Nanobody design against a primase C-terminal domain-containing protein

The target is a primase C-terminal domain-containing protein from Gammaproteobacteria.

Target sequence: MFERARLWAYKAIRQGWPDYPEWLAACVDRASGYNAQFAQPLPANEVRHTAKSIAKWTHQHLSPAGFR

Starting nanobody, numbered sequentially like the target: QVQLQESGGGLVQPGGSLRLSCAASGFTSSISSRRWYRQAPGEEREFVAFIQAFTGIANYADSVKGRFTISRDNGKNTLYLQMNSLKPEDTAVYFCVAVDEFFNKSWGQGTQVTVSS

Here is the predicted structure of the unmutated complex.
């Protein structure tokens, strides 16, 4: 579940490069959507924590794609 | 091709209400959020509100918080903006926006909202 969110985030942030608040909200929304697909979804606070980690790392360490 | 059509704008007195609608069609990819922006004459486009695609969580600019409500009807691909307690400074062209999963933005043509006595 979080691997799917992470792989999406790598691609998506480079395409749009949104401001961090928008990016964080999008990561939480996407991770929540993936989490809901499991028979035993993780608690919302765990999903939010993981999504925050993905958002922070990608925004700090990646750069925009040259063709946006 | 994504197509967005706003409606519901008009002239209203201060303190009045309007409800904007935005019909959408032609989505070819997943949408991450739907949004409203506005632009007053001589000014840059200003963020108003967005709603997230999966969770439905809404976010608002401070200038409209408590007065405006963003919502959607997923069955009709329609986005709404309920505007209450309107002020002259809310006068602008209002645009709906669809943001796909890669943050590409598609913009509507805009609908005029005018708040004056």
């Amino acid at each position: 579940m979080f691997e799917r969110a992470r792989l999406w985030a790598y691609k998506a942030i480079r395409q749009g490069w949104p401001d961090y608040p928008e990016w964080l909200a999008a990561c939480v929304d996407r991770a929540s959507g993936y989490n809901a697909q499991f028979a035993q979804p993780l608690p919302a606070n765990e999903v939010r924590h993981t999504a925050k980690s993905i958002a922070k790392w990608t925004h700090q360490h990646l750069s925009p794609a040259g063709f946006r | 091709q994504v197509q967005l059509q706003e409606s519901g704008g008009g002239l209203v007195q201060p303190g009045g209400s309007l409800r904007l609608s935005c019909a959408a069609s032609g989505f070819t990819s997943s949408i991450s959020s739907r949004r409203w922006y506005r632009q007053a004459p001589g000014e840059e486009r200003e963020f108003v509100a967005f709603i997230q695609a999966f969770t439905g969580i809404a976010n608002y600019a401070d200038s409209v918080k408590g007065r405006f409500t963003i919502s959607r009807d997923n069955g009709k691909n329609t986005l709404y903006l309920q505007m209450n307690s309107l002020k002259p400074e809310d006068t602008a062209v209002y645009f709906c926006v669809a943001v796909d999963e890669f943050f590409n933005k598609s913009w509507g043509q805009g609908t005029q909202v005018t708040v004056s006595s």

All structures and effects on binding described here are computer predictions, and none is a laboratory measurement.

Step 1 makes two replacements in the starting nanobody, R35K in CDR1 and F102M in CDR3, and the pair is computed to be favorable. K35 keeps the arginine's salt bridge to target E22 but no longer packs against that residue. M102 lies against target K11, A12 and Q15, as the phenylalanine did, and adds a backbone hydrogen bond to Q15, which also gains a hydrogen bond from binder N104. The flexible methionine may let the loop settle better against this helix, though neither replacement can be credited alone. This variant becomes the incumbent, the best design so far and the base for further changes.

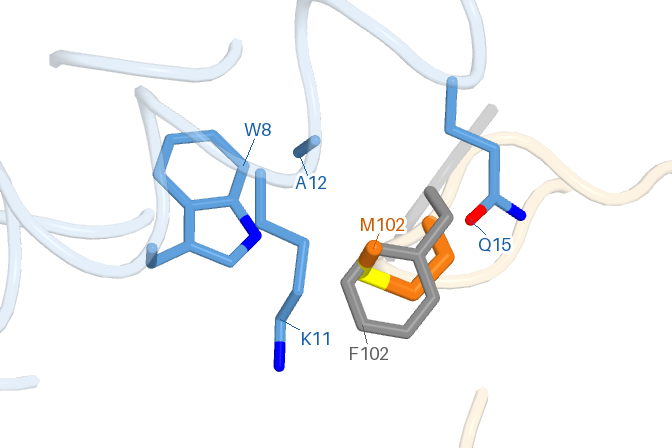
F102M beside target W8, K11, A12 and Q15, with the old side chain gray, the new one orange and target residues blue. The close-ups each come from a single predicted structure, whose polar contacts are dashed; some don't hold up in repeat predictions, and the text doesn't count them.

Step 2 combines S32Y in CDR1 with F54T in CDR2 and is computed to be strongly unfavorable. Binder S32 only grazes target D29 and R30, while F54 makes a backbone hydrogen bond to D29 and covers target S32 and G33. The variant cannot be placed reliably on the target. Crowding by the tyrosine or loss of the ring over those small residues could be responsible. The incumbent stays.

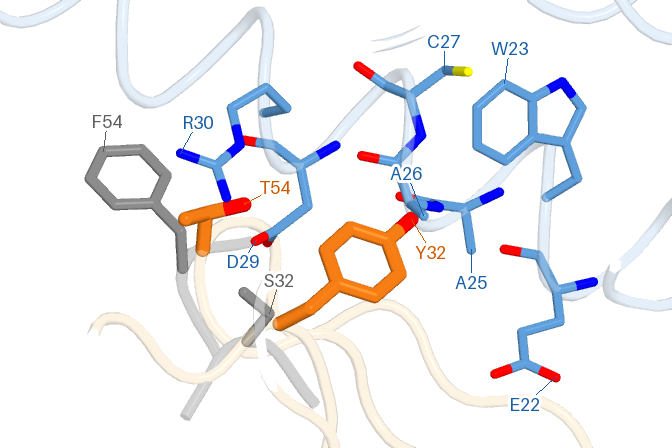
S32Y and F54T, laid onto the earlier design's pose, near target residues including A26, D29 and R30.

In step 3, the CDR2 replacement A53L is computed to be favorable. Alanine and leucine alike only brush target D29, so direct contacts do not explain the gain. Neighboring binder Q52 now packs against target A26, which suggests a small adjustment of the loop. L53 joins the incumbent.

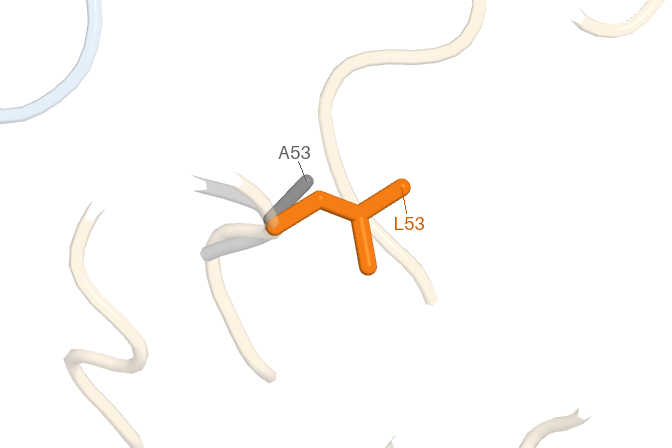
A53L, with no target residue close enough to be drawn.

Step 4 tries Q52F in CDR2, and the computed effect is favorable. The glutamine rests on target A25, A26 and D29. Phenylalanine keeps these contacts and reaches E22, while binder I57 gains packing against A25. The alanines leave a shallow, nonpolar patch on the helix, which a flat ring probably covers better than a polar amide does. F52 is carried forward.

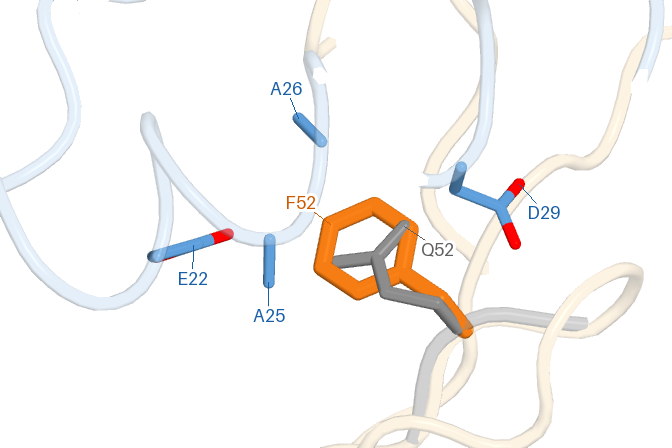
Q52F with target E22, A25, A26 and D29.

Step 5 pairs R34M in CDR1 with F52A in CDR2, a combination computed to be highly unfavorable. Position 34 has no lasting contact with the target as either residue. A52 retains only D29, giving up E22, A25 and A26, and a new hydrogen bond from binder N59 to the backbone of target P21 does not make up the loss. Uncovering the alanine patch is the likelier cause, although R34M may contribute. Both replacements are dropped.

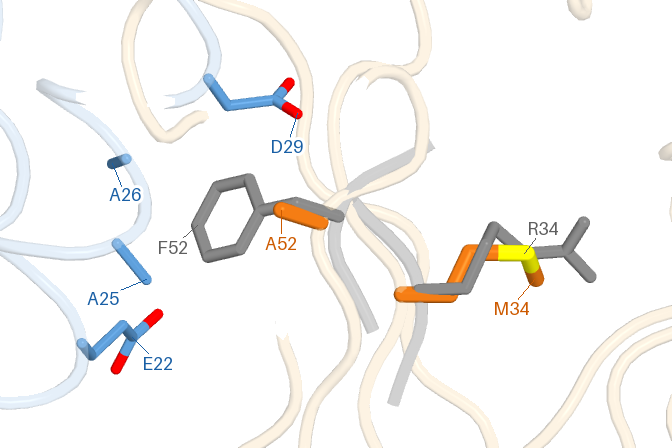
F52A and R34M, with target E22, A25, A26 and D29.

For step 6, S32F in the binder's CDR1 is computed to be unfavorable. The serine scarcely reaches target D29, whereas phenylalanine packs against W8, A26, D29 and R30. More contact does not help here, and the contacts alone do not say why. The ring may crowd the interface or shield the charged D29 and R30 from water. The incumbent keeps its serine.

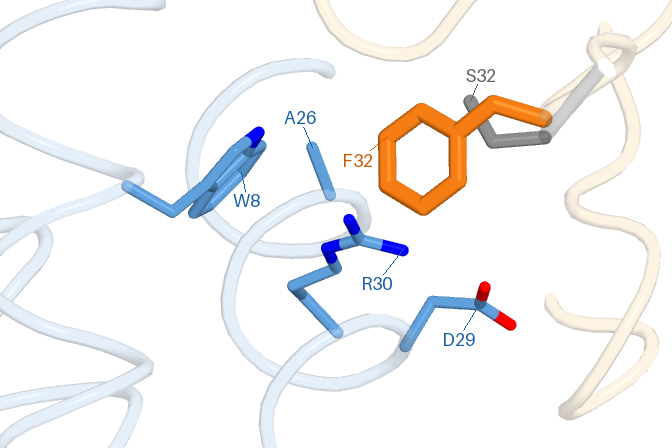
Binder S32F with target W8, A26, D29 and R30.

Step 7 makes the CDR3 replacement F103I, which is computed to be very unfavorable. F103 sits among target A12, G16, P18, E22 and W23, bridging two helices and the loop between them. With isoleucine, the prediction finds no dependable binding arrangement. Isoleucine is also hydrophobic, so the site appears to need the size and flat shape of the ring. F103 remains.

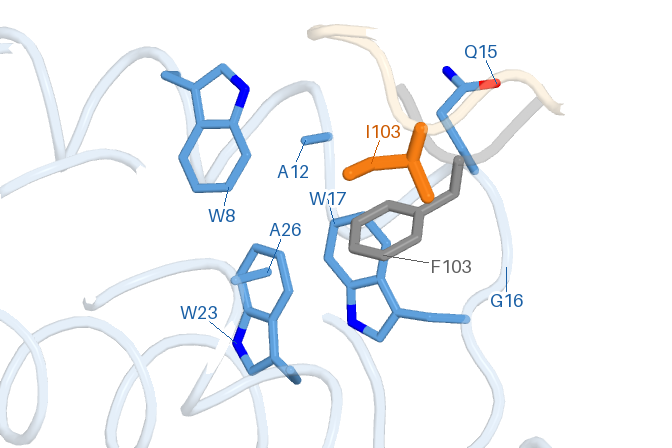
F103I near target residues including A12, G16 and W23.

In step 8, F52A in CDR2 comes with M102F in CDR3, and the computed result is strongly unfavorable. A52 again touches only target D29. F102 keeps the methionine's packing on K11, A12 and Q15 and adds W8, while binder T55 picks up target V28. These additions do not rescue the design. Steps 5 and 8 share F52A, which points toward the missing ring without isolating it. The incumbent is unchanged.

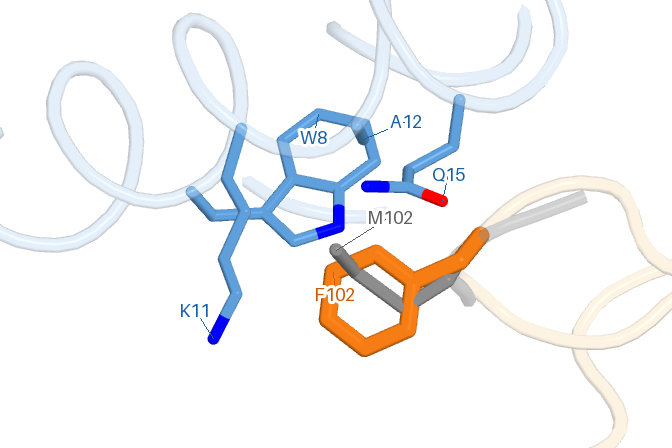
M102F with target W8, K11, A12 and Q15.

Step 9 combines F52P with M102F and is computed to be unfavorable by a wide margin. F102 meets the same target residues as the methionine, but P52 holds only D29, and binder I57 loses target A25 and V28. Binder L53 gains a backbone hydrogen bond to D29, and T55 packs against V28. This reshuffling suggests that proline shifts CDR2 as well as leaving the alanine patch bare, though the effect of M102F cannot be separated. Neither replacement is kept.

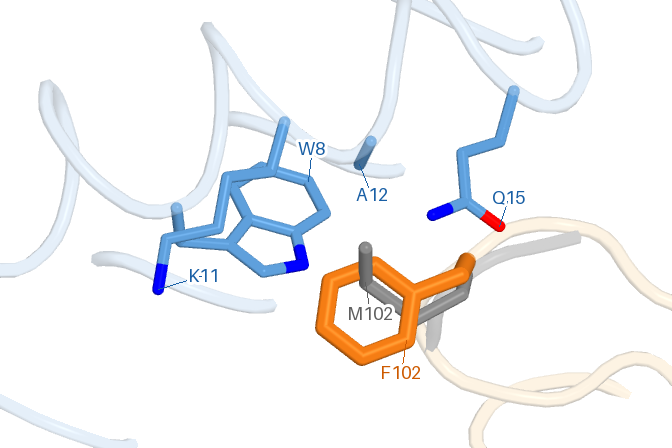
M102F beside target W8, K11, A12 and Q15.

The step 10 replacements, F52L and I57V in CDR2, are together computed to be highly unfavorable. L52 keeps target A25 and D29 but loses E22 and A26. V57, one carbon smaller than isoleucine, no longer holds A25 or V28. Both side chains remain hydrophobic, so the likely problem is poorer coverage of the helix, with each one's share unknown. The incumbent stands.

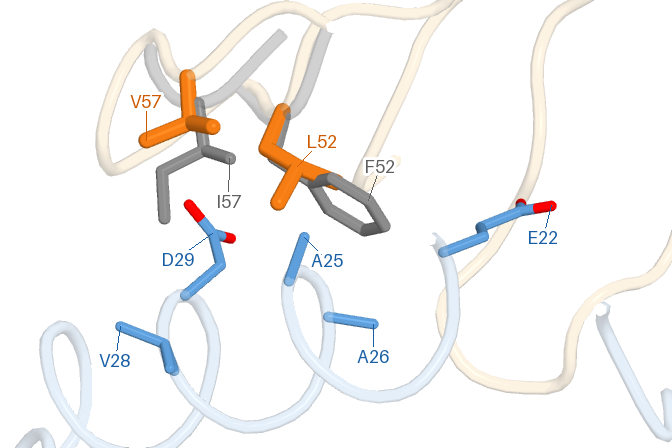
F52L and I57V with target E22, A25, A26, V28 and D29.

Step 11 tests F52I, and the change is computed to be strongly unfavorable. The phenylalanine spans target E22, A25, A26 and D29, whereas the isoleucine variant has no trustworthy position on the target. This single replacement shows that position 52 matters by itself, and suggests that a branched aliphatic chain cannot stand in for the ring. F52 stays.

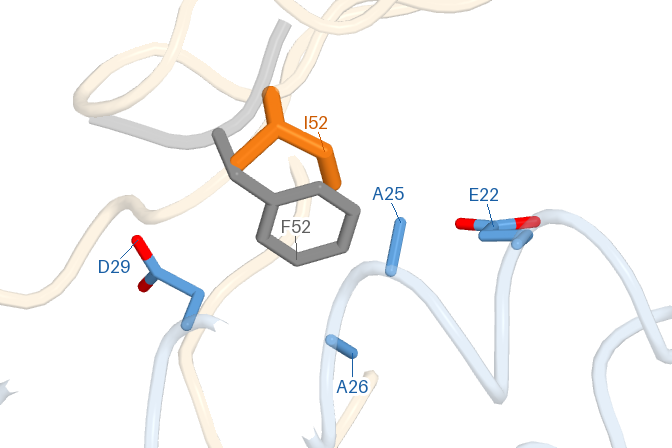
F52I near target E22, A25, A26 and D29.

At step 12, F103S in CDR3 is computed to be very unfavorable. The ring's packing between target A12, G16, P18, E22 and W23 gives way to an uncertain placement of the whole binder. A small, polar serine would leave this largely nonpolar site unfilled. Together with the isoleucine result, this suggests that F103 is an anchor, and it is retained.

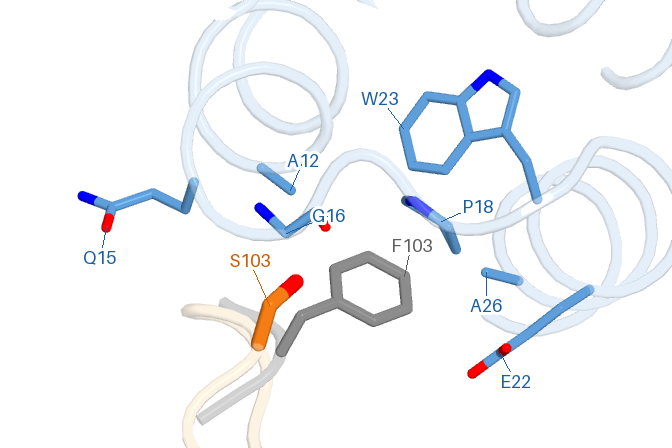
F103S, laid onto the earlier design's pose, near target residues including A12, G16, P18, E22 and W23.

Step 13 introduces F52R in CDR2, with a computed effect that is strongly unfavorable. Arginine still packs against target A25, A26 and D29 and forms a salt bridge with D29, but it loses E22. The ion pair apparently cannot repay the cost of putting a flexible, charged chain where a rigid, nonpolar ring lay. The replacement is discarded.

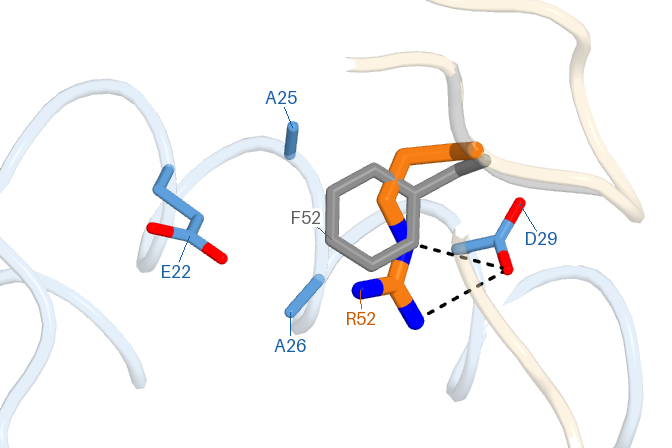
F52R with target E22, A25, A26 and D29.

In step 14, the CDR2 replacement T55L is computed to be highly unfavorable. Threonine packs against target D29 and hydrogen bonds to it through both backbone and side chain. Leucine keeps only the backbone bond and packs against target S32 instead. The hydroxyl, a good partner for a carboxylate, seems to be worth more than added hydrophobic bulk. T55 stays in the incumbent.

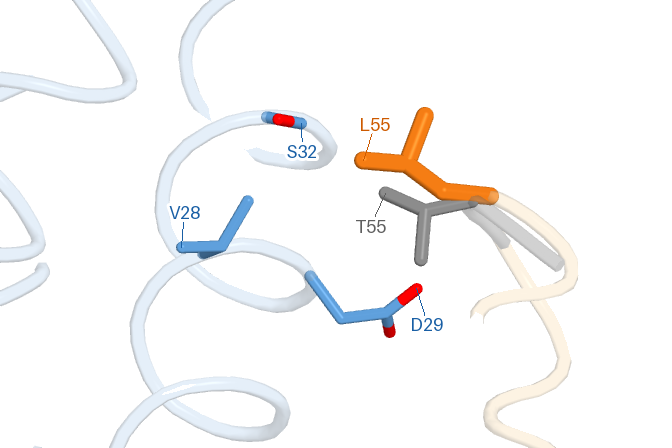
T55L with target V28, D29 and S32.

Step 15 tries T55P, which is computed to be very unfavorable. The threonine's hydrogen bonds and packing with target D29 vanish, and proline makes no persistent contact in their place. It has neither a hydroxyl nor a backbone NH to donate, and its ring may also distort the CDR2 turn. The incumbent is kept.

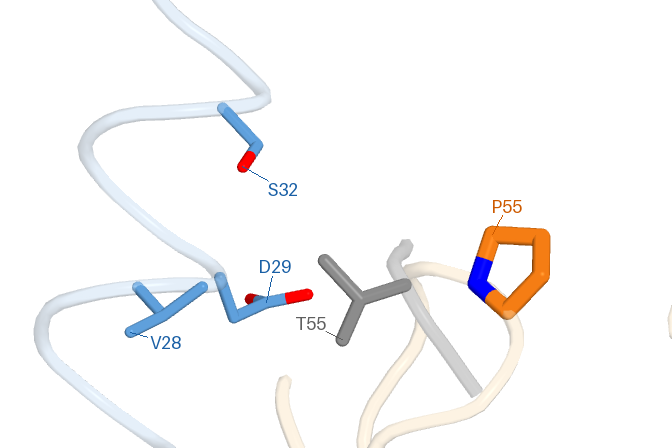
T55P near target V28, D29 and S32.

Step 16 makes S32Y alone in the binder's CDR1, and it is computed to be strongly unfavorable. The serine lightly touches target D29, while the tyrosine variant yields no reliable complex. S32Y could therefore account for step 2 by itself, leaving the effect of F54T unknown. Both aromatic residues fare worse than serine, which suggests limited room, although the contacts do not explain why tyrosine costs more. The serine remains.

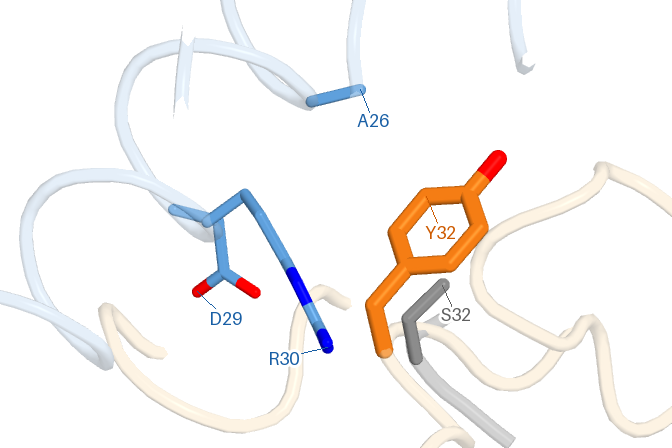
Binder S32Y near target A26, D29 and R30.

The best design overall is the incumbent from step 4, carrying R35K, Q52F, A53L and F102M. It is computed to be far more favorable than the start, with moderate confidence in its predicted interface.

Final sequence: QVQLQESGGGLVQPGGSLRLSCAASGFTSSISSRKWYRQAPGEEREFVAFIFLFTGIANYADSVKGRFTISRDNGKNTLYLQMNSLKPEDTAVYFCVAVDEMFNKSWGQGTQVTVSS

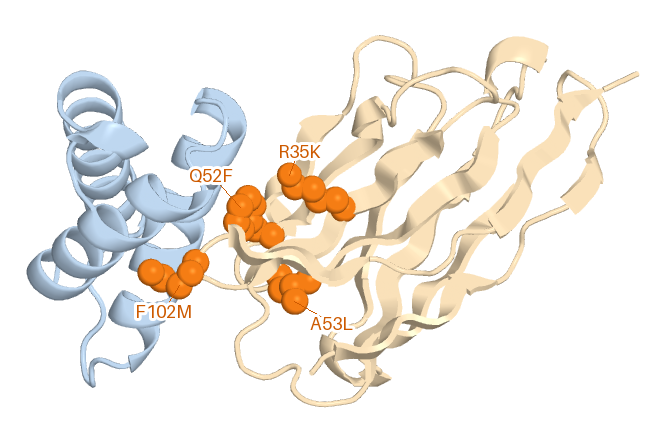
The final complex, with the target pale blue, the binder pale orange and side chains that differ from the start as orange spheres.

Against this target, the predictions favor two aromatic anchors on the binder: F52 over the helical patch around target A25 and A26, and F103 among target A12, G16, P18, E22 and W23. They also favor T55, whose hydroxyl and backbone both hydrogen bond to target D29, and a small residue at binder position 32. Leucine is preferred to alanine at 53, apparently for an indirect reason.

The supporting contacts are less well tested individually. Binder K35 and E101 form salt bridges with target E22 and R30, and E101 also makes a backbone hydrogen bond to W8. Nonpolar binder side chains cover the helices: F50 on target E22 and A25, F54 on target S32, G33 and A36, I57 on A25 and V28, and M102 on K11, A12 and Q15.

The predictions argue against small, aliphatic or charged residues at 52, isoleucine or serine at 103, leucine or proline at 55, and aromatic bulk at 32. An added contact or salt bridge is not enough to improve predicted binding when the side chain suits the site less well than the one it replaces.